Q: The target is a sigma factor from Bacillota, possibly just one domain: MKSNEKNFIKRLQRQKEDALEFVVDTYLPLIKGITHKVLLPIQNDGLIEECINDIFLSIWNNANKFHGEPSDFKKWIAAIDNRVYRGKKKLQQNATNISFGGSAI

The starting design is an 80-residue minibinder: DDLEEEFEAVEKKLEKLIEEIEKLGPGLVPQFRIKLRINFRIMRNSFREREERGEPPEDVVDAIERFEIRVRKLILRAQQ

Backbone model:
């Protein structure tokens, strides 16, 4: 059985991998747009790509926590995107700061 | 058409890599498998967009090489 607009959220919550593929196909433009816009100033394409992958993995791992109508799913994804990229941005900043002499406690 | 054949070959290679990772087999294998599937699906979407724009096949070869490098890095991290 393949995922569609009507069933993909329930299938995703049941960890069906075709639902993950549907989510990637459907929401990649949105996630690329948000993530690229926020992380572009860091100028690290590898980090941007890793962040996008981590966002989809987070959607997969947390699908059971989504409660709402299918129309609300887009907002829920955007909230995950925001949380994931903040973590990546902070780690990048810490790595820059720590790389100079930073064995301190 | 030629892109679809290349995608089928990469997908087959991905399935073999997943099998190898499962043999290495700590409890992280399901998460690692999912991450690989996400990476591959994103790559397919990127090439479909390029195909719609009429872009040359050379971009496909480069992307496959980058994908293989990422997969090897993931495998190395899983072994640690």
């Amino acid at each position: 059985m393949k995922s569609n607009e009507k069933n993909f959220i329930k299938r995703l919550q049941r960890q069906k991998e075709d639902a993950l593929e549907f989510v990637v196909d459907t929401y990649l433009p949105l996630i690329k747009g948000i993530t690229h816009k926020v992380l572009l100033p860091i100028q690290n394409d590898g980090l941007i790509e890793e962040c996008i992958n981590d966002i989809f993995l987070s959607i997969w791992n947390n699908a059971n926590k989504f409660h709402g109508e299918p129309s609300d799913f887009k907002k829920w994804i955007a909230a995950i995107d925001n949380r994931v990229y903040r973590g990546k941005k902070k780690l990048q900043q810490n790595a820059t700061n720590i790389s100079f002499g930073g064995s301190a406690i | 058409d030629d892109l679809e054949e290349e995608f089928e070959a990469v997908e087959k290679k991905l399935e073999k890599l997943i099998e190898e990772i499962e043999k290495l087999g700590p409890g992280l294998v399901p998460q690692f498998r999912i991450k690989l599937r996400i990476n591959f699906r994103i790559m397919r979407n990127s090439f479909r967009e390029r195909e719609e724009r009429g872009e040359p096949p050379e971009d496909v070869v480069d992307a496959i090489e980058r994908f293989e490098i990422r997969v090897r890095k993931l495998i190395l991290r899983a072994q640690q």

Where do they meet?

A: Every structure and outcome here is a prediction, untested by experiment. The binder's second helix lays I34, I38 and I42 across a hydrophobic patch formed by target L20, L28, F56, L57 and W60. Around it, binder arginines and a lysine pair with target E17, E21, D25, E49 and D54. This design is our first baseline.

Q: Say we put I38→T and N45→E into the binder. Gain, loss, or no real change?

A: A large predicted loss. Binder I38 sits against target L20, N53, F56 and L57, while N45 hydrogen-bonds to target D25. No reliable pose emerges afterward. Lost hydrophobic bulk or repulsion from D25 could be responsible.

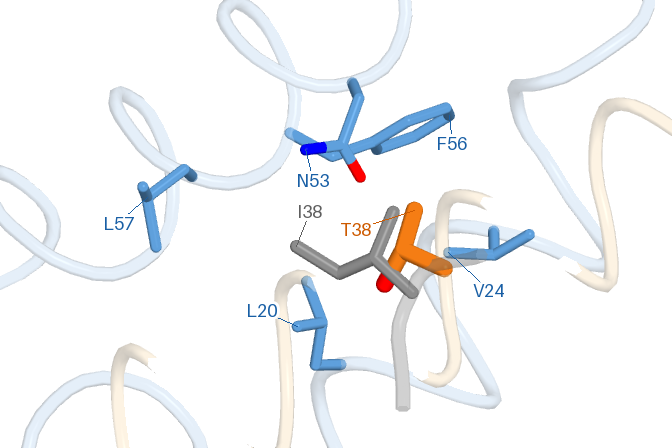
I38→T near target L20, F56 and L57, with the old side chain gray, the new one orange and target residues blue. In every panel, a dashed line is a polar contact in that particular model; the text follows the consensus of the predictions, so the two can differ.

Q: Do I38→M, R41→Q and I42→L weaken or strengthen the grip?

A: They weaken the predicted grip, leaving the pose uncertain. Glutamine cannot reproduce R41's salt bridges to target E21 and D25, and both isoleucines touching target F56 change shape. Any of these might contribute.

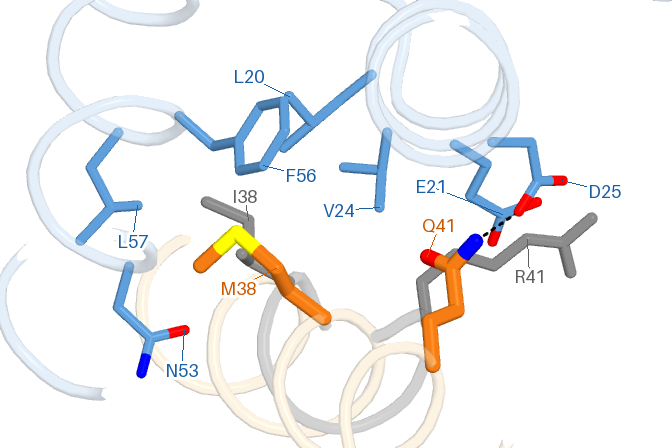
I38→M and R41→Q near target E21, D25, F56 and L57.

Q: How do P30→R and F40→K change binding?

A: They boost predicted binding and enter the baseline. Neither position holds a steady target contact before or after, but the pose shifts. Binder K35's backbone replaces N39 in bonding to target N53, and binder R66 pairs with target E49. The benefit may be indirect.

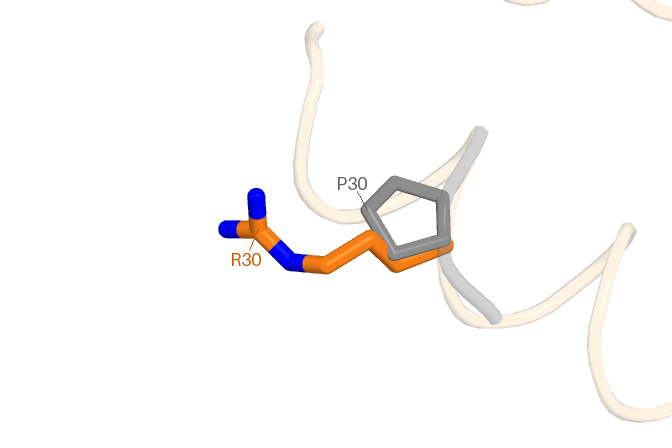
P30→R, with no target residue close enough to draw.

Q: How would S46→E change engagement with the target?

A: It greatly strengthens predicted engagement and is carried forward. Serine has no steady partner, while glutamate just brushes target K32. Elsewhere, binder R77 gains a salt bridge to target E50 as R66 loses its own. Attraction to K32 is plausible, though so light a contact hardly explains the size.

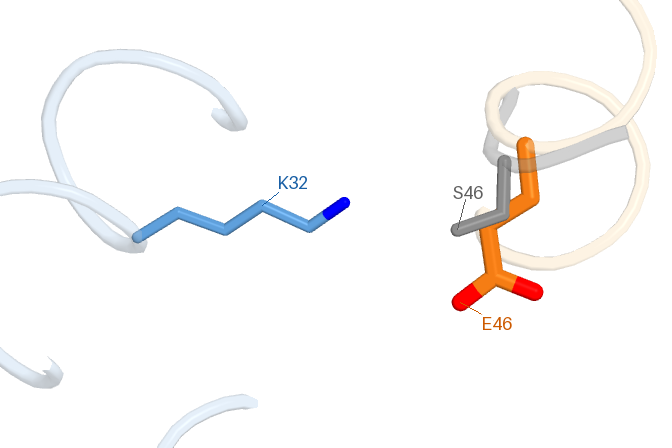
S46→E beside target K32.

Q: Would the binder changes I34→F and E49→D tighten or loosen the grip?

A: Loosen it sharply, by prediction. The ring reaches target L20 and F56, but binder I38 loses some packing and Q31 its hydrogen bond. The shorter aspartate drops the salt bridge to target K32. Crowding and lost reach may both matter.

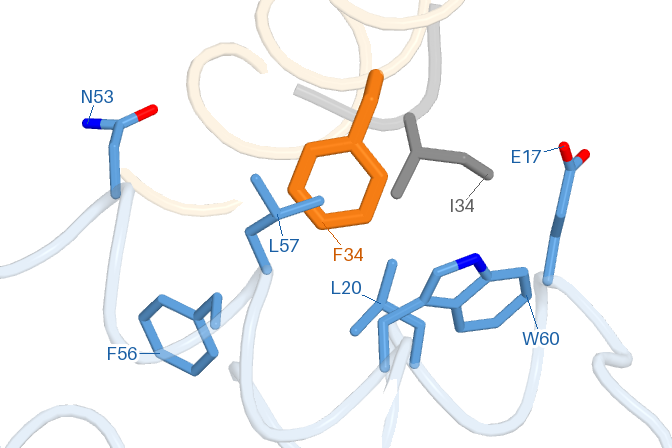
I34→F among target L20, F56, L57 and W60.

Q: Say we introduce Q31→R. Gain or loss?

A: A large predicted loss. Glutamine hydrogen-bonds to target N61, whereas arginine finds no lasting partner, and binder R77's bridge disappears too. A neutral amide seems better matched to N61 than a long, charged side chain.

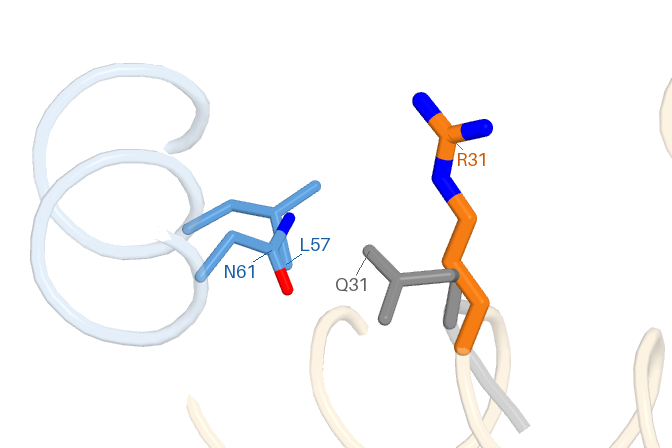
Q31→R near target L57 and N61.

Q: Do R37→Y, E68→K and K73→E weaken or strengthen the grip?

A: They greatly weaken the modelled grip. Tyrosine trades salt bridges with target E17 and E21 for packing and a hydrogen bond, and binder R41 loses its bridge to E21. The two charge reversals, on the third helix, have no steady target contacts. No single change can be blamed.

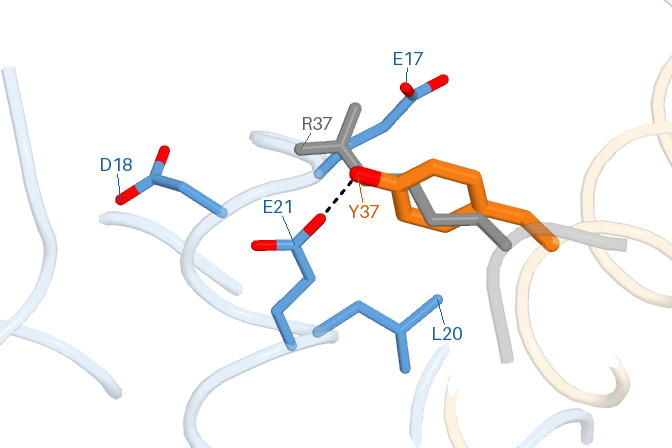
R37→Y near target E17, L20 and E21.

Q: What do R70→F and R77→E do to binding?

A: They leave predicted binding about as is, so the baseline stays. Bridges to target E49 and E50 vanish, the phenylalanine rests on target N53, and the new glutamate lies near E50's like charge. Those third-helix bridges may be dispensable, or the new packing may compensate.

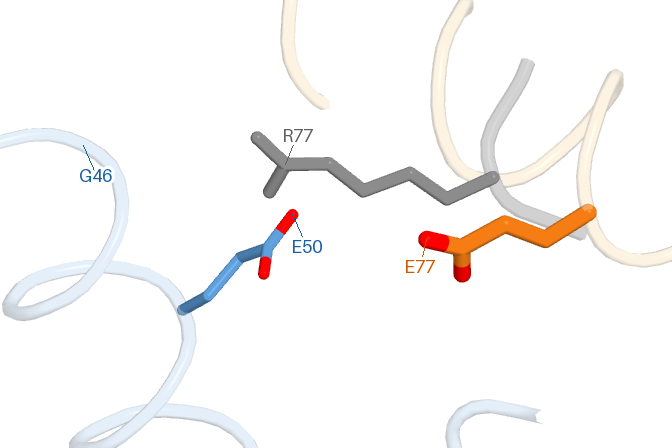
R77→E near target G46 and E50.

Q: How would L14→V, V29→D and N45→H affect engagement?

A: They weaken computed engagement. Histidine keeps the contact with target L28 but loses the hydrogen bond to D25. Binder positions 14 and 29 lack steady target contacts, though they could affect the binder's own fold.

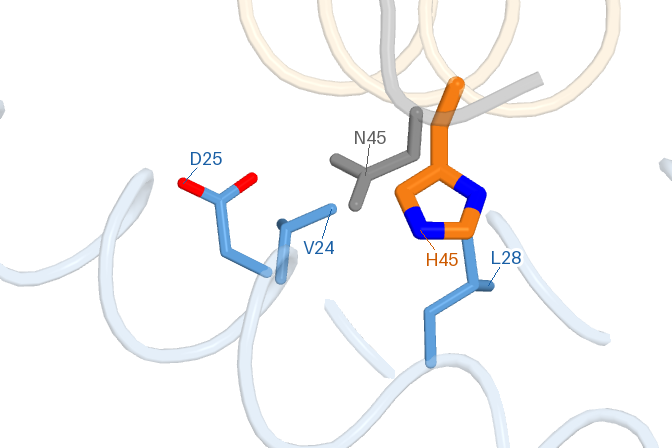
N45→H beside target V24, D25 and L28.

Q: Would the binder's E49→Y tighten or loosen the grip?

A: Loosen it greatly, in the prediction. The salt bridge to target K32 goes, and tyrosine makes no steady replacement contact. Binder E46 pairs with K32 instead, apparently without making up the difference. As with aspartate, this suggests position 49 needs both charge and reach.

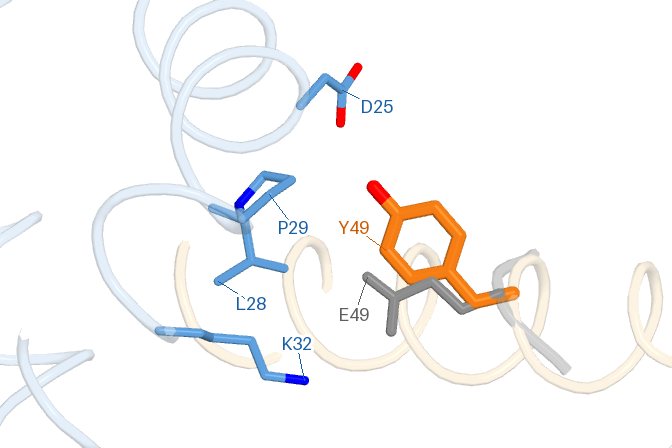
Binder E49→Y near target L28, P29 and K32.

Q: Say we combine Q31→R with M43→A. Gain or loss?

A: A predicted loss. Arginine again gives up the bond to target N61, while binder position 43 has no steady target contact either way. That fits a preference for glutamine at 31.

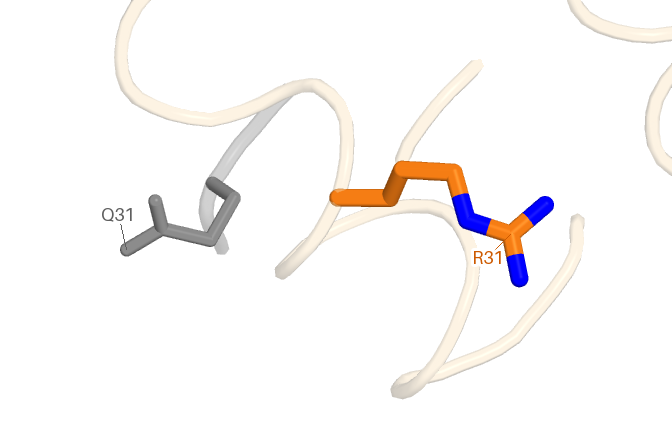
Q31→R, with the old binder laid onto the new pose and no target residue near enough to draw.

Q: Do R37→L and R41→F weaken or strengthen the hold?

A: They weaken the expected hold considerably. Leucine still touches target E17, and phenylalanine lies against target L20, E21 and V24, but both arginines' salt bridges are gone. Hydrophobic packing alone seems a poor match for this acidic edge.

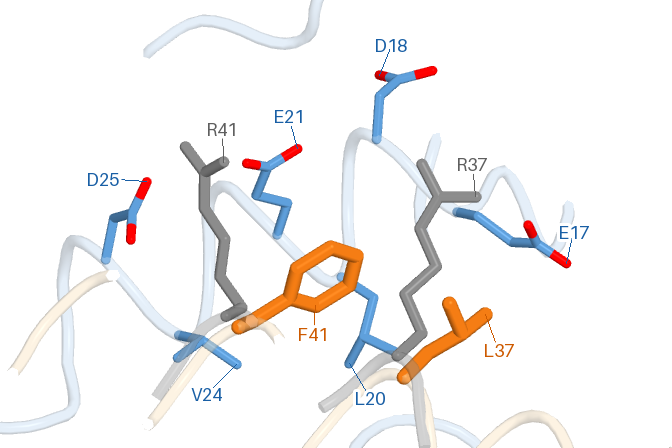
R41→F and R37→L near target E17, E21, V24 and D25.

Q: How do R30→Y, K35→T and R48→H alter binding?

A: They erode predicted binding. Tyrosine gains packing and a hydrogen bond with target W60, but threonine only grazes target L57, where lysine rests, and histidine loses a faint contact with target D25. The losses may outweigh the new ring contact.

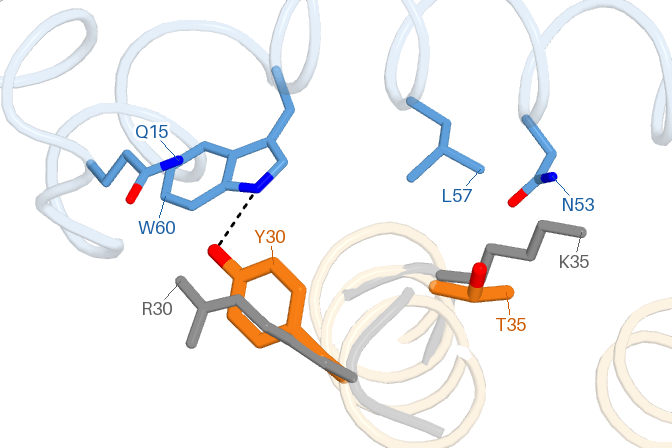
K35→T and R30→Y near target Q15, N53, L57 and W60.

Q: How would R41→M and R70→E change engagement?

A: They weaken modelled engagement severely. Methionine preserves packing but cannot pair with target E21 or D25, and position 70 loses its bridge to target E49. Since another design tolerates losing R70, suspicion falls on position 41, although a glutamate near this acidic surface could also hurt.

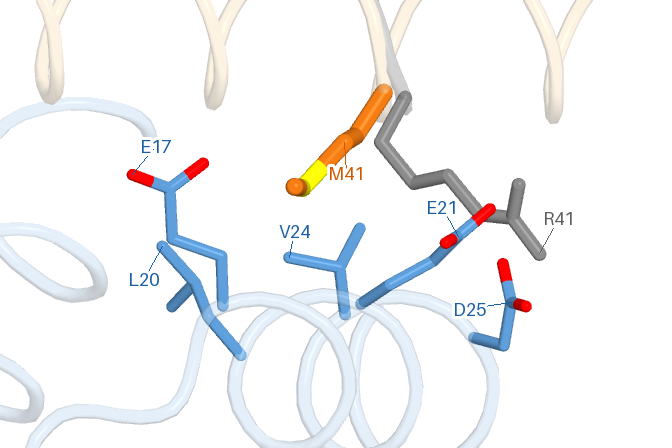
R41→M near target L20, E21, V24 and D25.

Q: Would R30→M and N45→H tighten or loosen the grip?

A: Loosen it a great deal, as computed. Methionine loses arginine's glancing contacts with target Q15 and W60, while histidine here keeps both the bond to target D25 and the packing against L28. Salt bridges rearrange elsewhere, but the contacts don't clearly explain the drop.

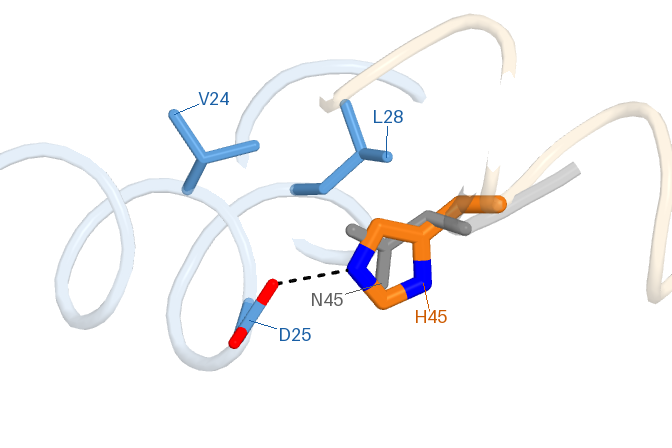
N45→H near target V24, D25 and L28.

Q: Say we make K35→R, N39→L and E46→F. Gain or loss?

A: A large predicted loss, despite added contacts. Arginine pairs with target D54, leucine settles against target N53, and phenylalanine against target K32 and E49. However, position 46 loses its negative charge and binder Q31 loses its bond to target N61, which may cost more.

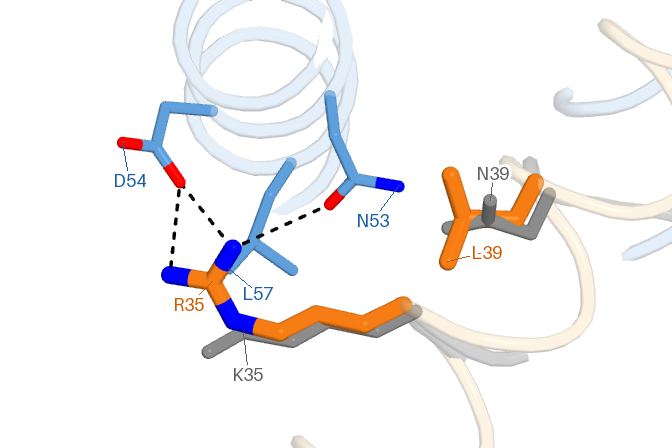
K35→R and N39→L near target N53, D54 and L57.

Q: Do V10→Y, K35→L and R37→Y weaken or strengthen the grip?

A: They strengthen the predicted grip, giving a new baseline. Position 35 exchanges packing against target L57 for a backbone bond to N53. Binder Y37 gives up arginine's bridges but lies across target E17, L20 and E21, hydrogen-bonding to E21, and binder E46 pairs with target K32. Position 10 has no steady target contact. R37→Y also appears in a much poorer design, so the credit belongs to the combination.

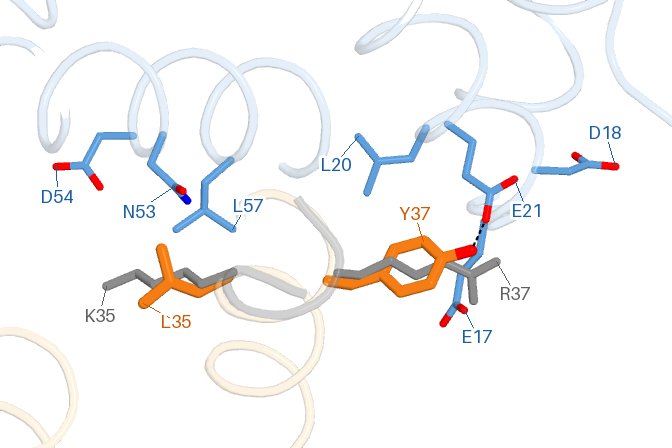
R37→Y and K35→L near target E17, L20, E21, N53 and L57.

Q: How does I42→Y change binding?

A: It erodes predicted binding. Isoleucine touches target L28, N53 and F56, whereas tyrosine keeps L28 and reaches I52 but loses the others. The larger ring probably fits less well beside F56.

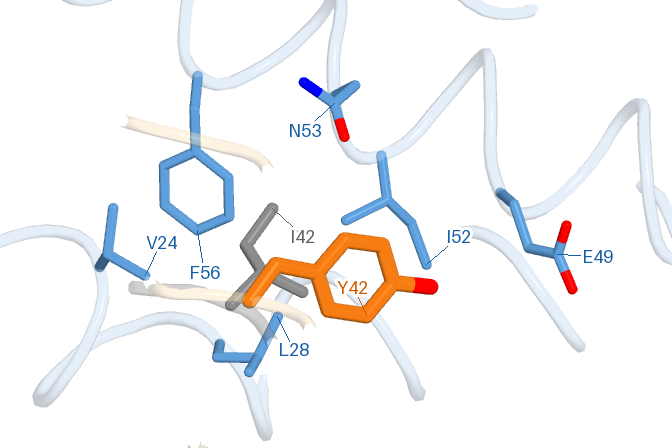
I42→Y among target L28, I52, N53 and F56.

Q: Which design comes out best overall?

A: The one carrying V10→Y, P30→R, K35→L, R37→Y, F40→K and S46→E. Its interface is confidently modelled, and it is predicted to bind far better than the start: DDLEEEFEAYEKKLEKLIEEIEKLGPGLVRQFRILLYINKRIMRNEFREREERGEPPEDVVDAIERFEIRVRKLILRAQQ

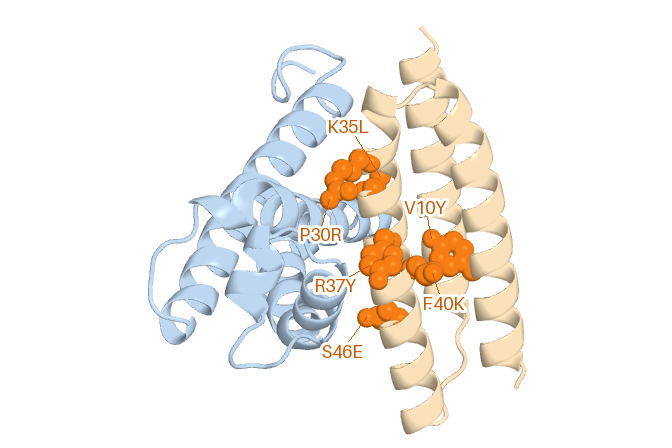
The whole final complex, with the target pale blue, the binder pale orange and side chains that differ from the start as orange spheres.

Q: What does this target want from a binder?

A: The predictions favor a helix with branched hydrophobic side chains, here I34, I38 and I42, over the patch around target F56 and L57. Around them, they favor matched polar partners: Q31 for target N61, a positive R41 and a neutral N45 for target D25, and glutamates at binder 46 and 49 for target K32. Binder position 37 can take arginine or, in the right company, tyrosine, both able to bond with target E21.

They argue against large rings at binder 34 or 42, arginine at 31, an uncharged residue at 41, and shortening or removing the acids facing target K32. The evidence is firmest at 31, 42, 46 and 49, each changed alone. Elsewhere, the preferences are inferred from combined changes.